Q: The target is the head-to-tail stopper from Corynebacterium: MIWQTPLRVVKAGREPDPYNPKGGKLTLDPDNGATLQDEEFLVECQPVELAEDTAAGTRVHTRTSWQVITRPGAHIDGLDATDGVLVDGIDGVLEIVGEIGRVNHDRLGHDEFTVTRWEG

The starting minibinder is: SNNFRVYVYEEDGDYYVMIFRRGLLVLMFAVDDDDEDDDDLDDLDKYYYSERFEKLMREARKEAKRLAKEALREYRQ

Predicted starting complex, target first:
Amino acid sequence: MIWQTPLRVVKAGREPDPYNPKGGKLTLDPDNGATLQDEEFLVECQPVELAEDTAAGTRVHTRTSWQVITRPGAHIDGLDATDGVLVDGIDGVLEIVGEIGRVNHDRLGHDEFTVTRWEG
Amino acid sequence: SNNFRVYVYEEDGDYYVMIFRRGLLVLMFAVDDDDEDDDDLDDLDKYYYSERFEKLMREARKEAKRLAKEALREYRQ
């Protein structure tokens, strides 16, 4: 059944740094500067398949990625491309690749974006 | 191959049909529960076409639409 996967946002943060009042480097680690939000969104999360027809047999396989799609009429407001997510059934924090597609449509509006493992 | 996957989702008297190609959404549309014309796939107010869909060859776009119509008909039976 589609659109039943819980997702929670991980707001990017900065690692504590006693010598820098604004904090250290950017992180998605909720135990070390990032913030795991409580709100759950029910989404569809699909693994992205490698191209078959153009790069057939190619050795260029980088990382597993997924496309996340919210339900029609639902948006994850405030999500930034520098943030991450936790998706039920996938271990670890996932980082957003590229831009967040925010589709404005009367009936079919939704957000869509690609994620991959954060190698923090 | 096109590697389409089709899903139907029903909520509050509406049916949503989604087509993914290689894990990426390419086409979505909605139909009301009391819509008698299952072939009303050309109603633009009821469609979302991704950029990925628009880049498909004409025959692949026709296949995606055909699969979507078939999936809706099977679901509603």

A: All structures and binding outcomes here are predicted, not measured.

Q: The first mutant changes the binder's N to D at position 3 and R to Q at position 52. Loop residue N3 hydrogen-bonds to target E49, and helical R52 forms a salt bridge with target E112. Is binding gained or reduced?

A: Reduced, in the prediction. D3 puts a negative charge beside target E49, and Q52 loses the bridge, only grazing target Q67. Either could hurt.

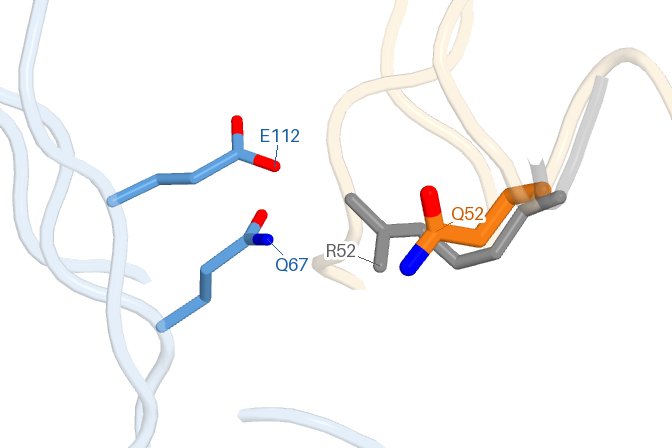
R to Q at position 52 near Q67 and E112, with the old side chain gray, the new orange and target residues blue. These views use one predicted model apiece and draw its polar contacts as dashes; some don't hold up in repeat predictions, and the text doesn't count them.

Q: Next come Y to N at position 7 and Y to F at position 16. These strand tyrosines touch target I2 and Q46, and P72 and L108, respectively; Y7 also hydrogen-bonds to Q46. Does this mutant hold on more tightly?

A: Seemingly not; its predicted grip loosens sharply, with no reliable pose. Losing the ring at 7 may matter more than losing the hydroxyl at 16, but neither is isolated.

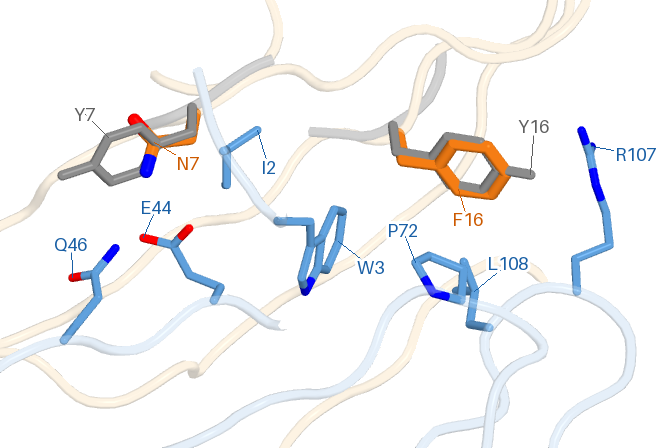
Y to N at position 7 and Y to F at position 16, with target I2, Q46, P72 and L108.

Q: Is N to Q at position 3 favourable alongside F to S at position 20? N3 bonds to target E49, while F20, in the second strand, lies against target I2, Q46 and I69.

A: No, the prediction is very unfavourable and the placement uncertain. Serine probably cannot cover the partly greasy patch under the ring.

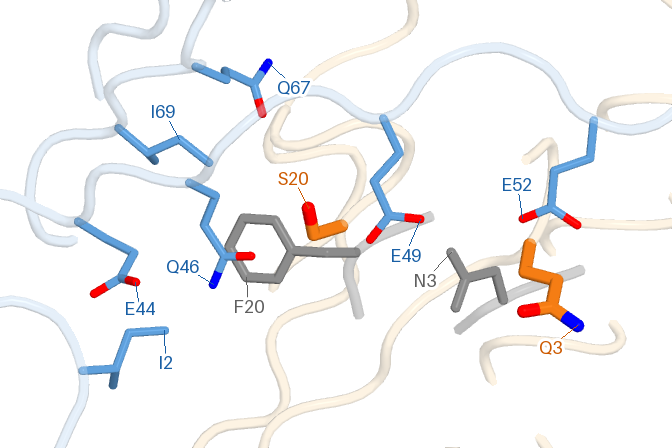
F to S at position 20 and N to Q at position 3, overlaid on the earlier pose near target I2, E49 and I69.

Q: Take M to W at position 18 and M to L at position 28. Both sit in strands against target W3; M18 also meets target I2, and M28 target L108 and H110. Stronger or weaker?

A: Much weaker, as modelled. W18 reaches target W3, I69, P72 and H110, but L28 keeps only L108. The binder shifts and its Y7, Y9 and Y16 lose contacts, suggesting that tryptophan's bulk displaces the sheet.

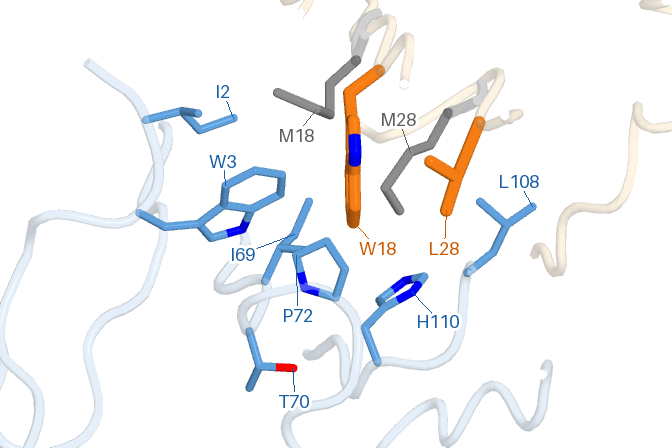
M to W at position 18 and M to L at position 28, around target W3 and L108.

Q: Would S to D at position 1 and R to Q at position 22 be worth keeping? Both are in loops. S1 has no lasting contact, while R22 rests against target E49 and pairs with its backbone.

A: No, predicted binding declines. Q22 keeps only the backbone bond, and the binder's Y47 and R52 lose their links to target H105 and E112. This acidic stretch may prefer a positive neighbour.

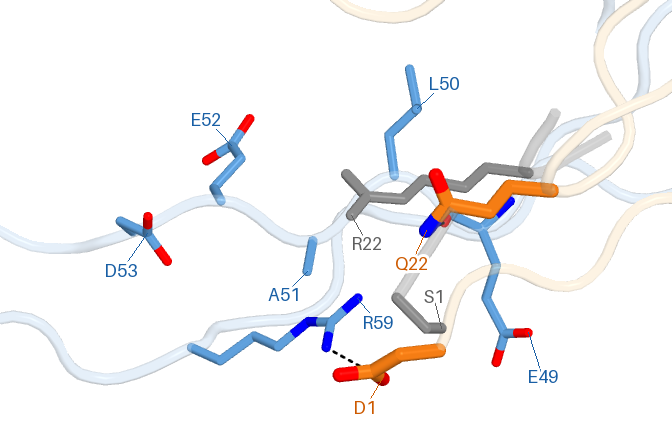
R to Q at position 22 and S to D at position 1, with target E49, E52 and D53.

Q: Now I to V at position 19 and L to G at position 25, both in strands. I19 makes no steady contact; L25 touches target I69 and bonds through its backbone to target Q67. Gained or reduced?

A: Greatly reduced in the model, with no dependable pose. Glycine removes a nonpolar contact and may loosen the strand.

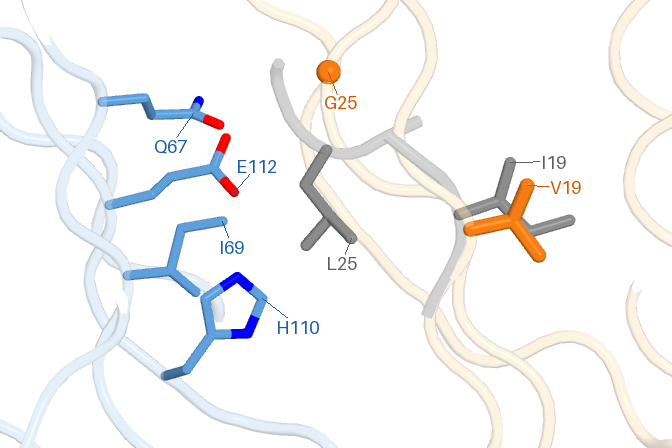
L to G at position 25 and I to V at position 19, overlaid on the earlier pose near target Q67 and I69.

Q: Do A to L at position 30 and L to F at position 44 tighten the hold? A30, in the third strand, touches target R107; loop residue L44 has no regular partner.

A: Seemingly not; the computed grip loosens. L30 still touches R107 and F44 gains a backbone bond to target H105, while binder Y7 loses packing against target Q46. These contacts do not clearly explain the decline.

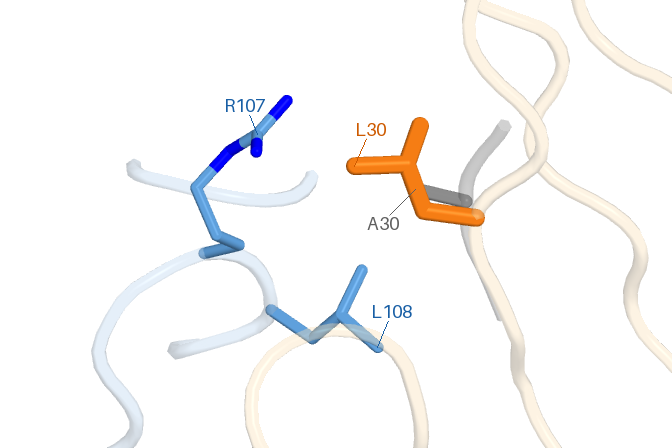
A to L at position 30, beside target R107 and L108.

Q: Is S to D at position 1 favourable with M to K at position 28? S1 is free of the target, whereas M28 nestles among target W3, L108 and H110.

A: No, it is predicted to be highly unfavourable, without a settled pose. Burying a charge in that largely nonpolar site is the likely cost.

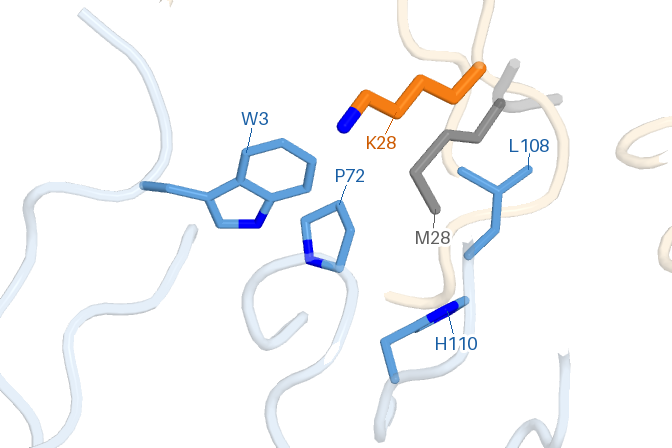
M to K at position 28, overlaid on the earlier pose among target W3, L108 and H110.

Q: Consider R to Y at position 22, where arginine meets target E49, and D to G at position 45, a loop residue brushing target H105. Stronger or weaker?

A: Far weaker by prediction, and no convincing complex emerges. The lost positive charge or a floppier loop could be responsible.

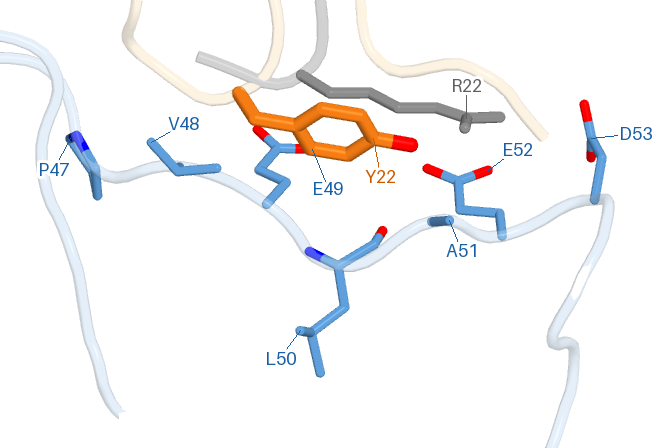
R to Y at position 22, overlaid on the earlier pose near target E49 and E52.

Q: Are Y to M at position 16 and L to V at position 24 worth adopting? Y16 covers target P72 and L108; L24, in the third strand, meets target V48 and Q67.

A: No, expected binding falls steeply and the pose is unresolved. Both replacements are hydrophobic, so shape and reach probably matter too.

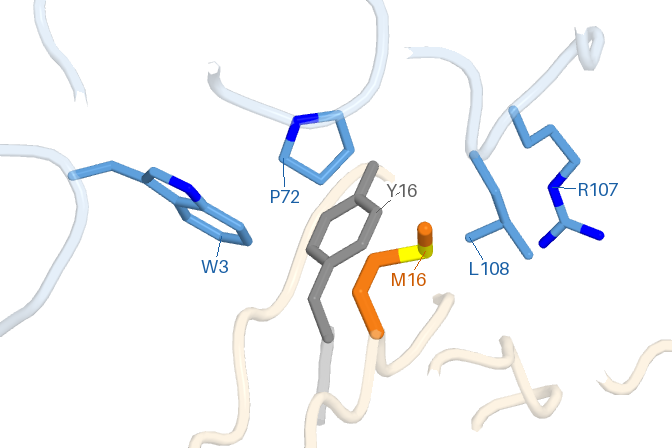
Y to M at position 16, near target P72 and L108.

Q: What about D to N at position 45 and Y to F at position 48? D45 skims target H105. Y48, in the fourth strand, contacts target V103, L108 and H110 and hydrogen-bonds to E112. Gained or reduced?

A: Heavily reduced in the prediction, with no trustworthy placement. Phenylalanine lacks the hydroxyl for E112, though both mutants that replace D45 fare badly, so either substitution may count.

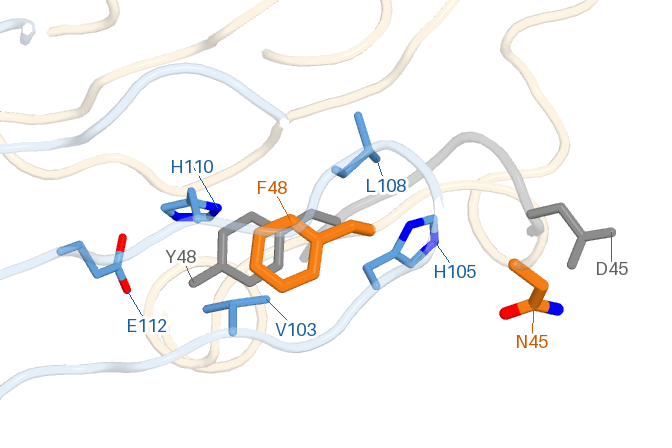
Y to F at position 48 and D to N at position 45, with target H105, H110 and E112.

Q: Does M to I at position 18 with R to K at position 22 hold more tightly? M18 touches target I2 and W3, and R22 target E49.

A: Seemingly yes, as modelled, and this becomes the current lead. I18 keeps both contacts, while K22 keeps E49 and adds a salt bridge to target E52. Binder Y9 gains a hydrogen bond to target W3, though D14 loses its bridge to target R107. A snugger fit and the new charge pair may both help.

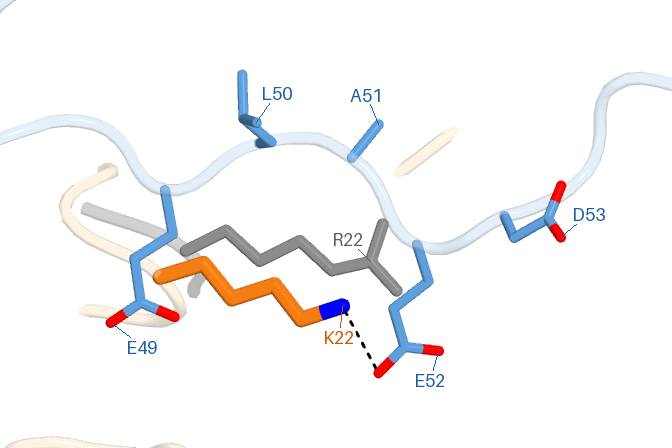
R to K at position 22, near target E49 and E52.

Q: In the current lead, F20 touches target I2, E44, Q46 and I69, and L25 meets target Q67 and I69. Is F to N at position 20 with L to E at position 25 favourable?

A: No, the predicted loss is large and no clear pose is found. Polar replacements probably suit I69 poorly, consistent with earlier mutants at both positions.

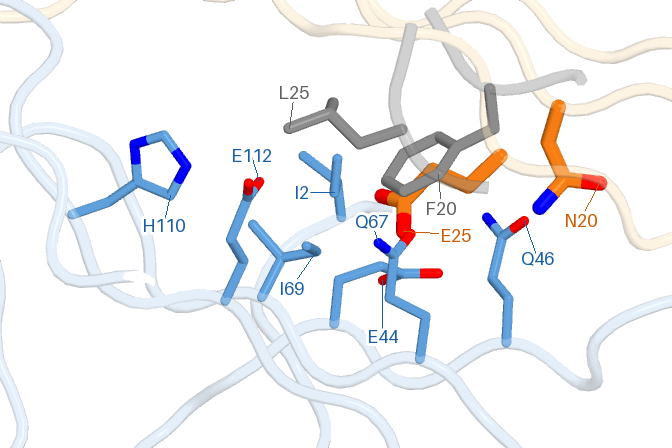
F to N at position 20 and L to E at position 25, overlaid on the earlier pose around target I69.

Q: Next are K to N at position 46, a loop residue grazing target L108, and R to P at position 58, a helix residue without steady contact. Stronger or weaker?

A: Stronger, the prediction says, and both carry forward. N46 hydrogen-bonds to target R107, and binder L44 gains a backbone bond to target H105, although S50 loses one of its interactions, a hydrogen bond to target E112. Removing a positive charge near R107 plausibly helps; any effect of P58 would be indirect.

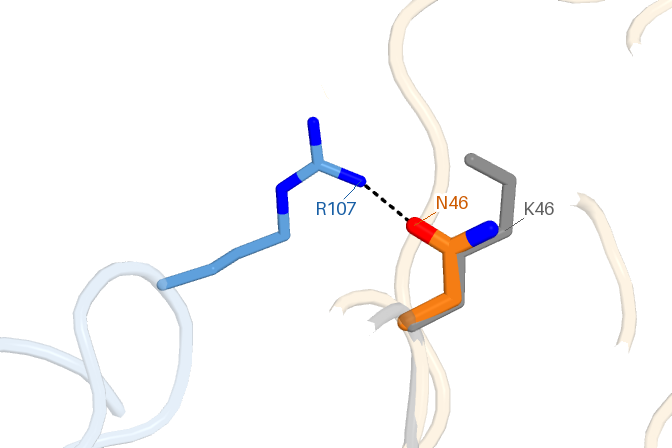
K to N at position 46, beside target R107.

Q: Would Y to V at position 9 and D to N at position 32 be worth keeping? In their strands, Y9 touches target I2 and W3, hydrogen-bonding to the latter, and D32 forms a salt bridge with target R107.

A: Not especially; predicted binding barely changes. V9 retains only I2 and N32 just brushes R107, so the lost contacts appear dispensable here.

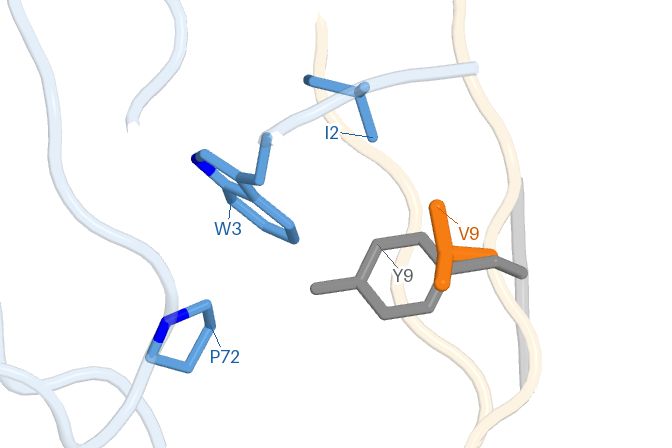
Y to V at position 9, near target I2 and W3.

Q: Try L to I at position 25 and L to F at position 44. Their backbones bond to target Q67 and H105 respectively, and L25 touches target I69. Gained or reduced?

A: Neither; the prediction is about the same, and the current lead stays. I25 preserves both contacts, presumably because it is similarly nonpolar, while F44 only skims H105.

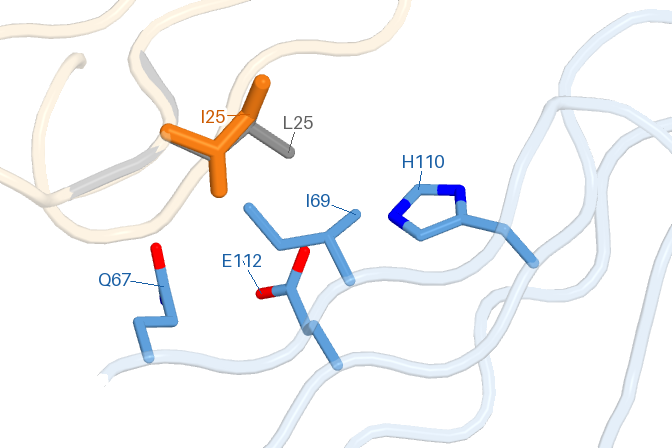
L to I at position 25, with target Q67 and I69.

Q: Do K to R at position 22 and D to P at position 32 tighten the grip? In the current lead, K22 meets target E49 and D32 pairs with target R107.

A: Seemingly not; the modelled grip loosens. R22 keeps the same contacts, but P32 loses the bridge, and binder A30 loses its backbone bond to R107. Since asparagine at 32 is tolerated in another mutant, proline may be distorting the strand.

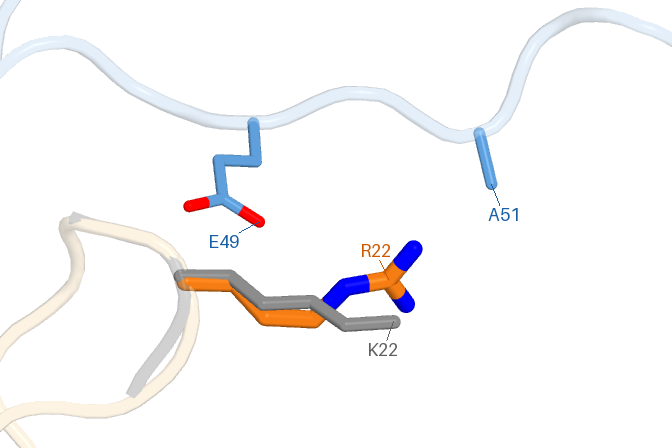
K to R at position 22, near target E49 and A51.

Q: Is L to E at position 44 with A to V at position 60 favourable? L44 bonds through its backbone to target H105; helical A60 has no persistent contact.

A: Yes, favourable in the prediction, and both are kept. Neither new residue steadily touches the target, and N46 loses its bond to target R107. However, binder D45 takes over the H105 bond, and binder R21 and K22 engage target D53. The benefit seems indirect, and its source is unclear.

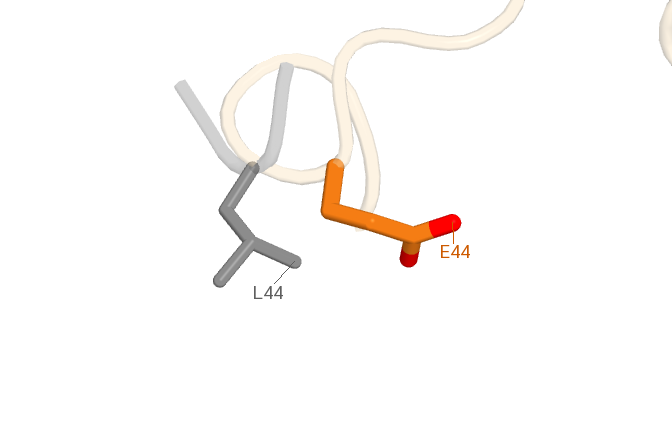
L to E at position 44, with no target residue close enough to draw.

Q: Which design is best overall?

A: That last mutant, predicted to bind far better than the start, with a confident interface. It carries I18, K22, E44, N46, P58 and V60: SNNFRVYVYEEDGDYYVIIFRKGLLVLMFAVDDDDEDDDDLDDEDNYYYSERFEKLMPEVRKEAKRLAKEALREYRQ

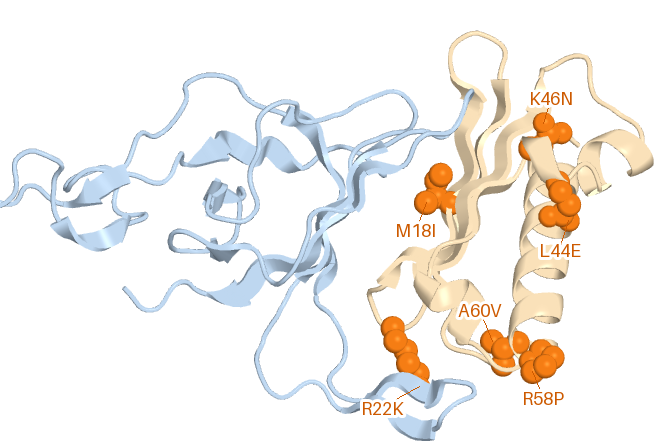
The final complex, with the target pale blue, the binder pale orange and side chains differing from the start as orange spheres.

Q: What does this target want from a binder?

A: The predictions favour a sheet of well-fitted nonpolar side chains, although paired substitutions leave individual credit uncertain. That means aromatics at binder positions 7, 16 and 20, against target I2, Q46, I69, P72 and L108. It also means isoleucine at 18 and methionine at 28 around target W3, leucine at 24, and leucine or isoleucine at 25. Tyrosine at 48 offers both a ring for target V103, L108 and H110 and a hydroxyl for E112.

Around these, the predictions favour lysine at 22 facing target E49, E52 and D53, a neutral residue at 46 near target R107, and backbone bonds to target E49, Q67, H105 and R107. They argue against shrinking or charging the nonpolar positions, tryptophan at 18, proline at 32 and an acid beside target E49.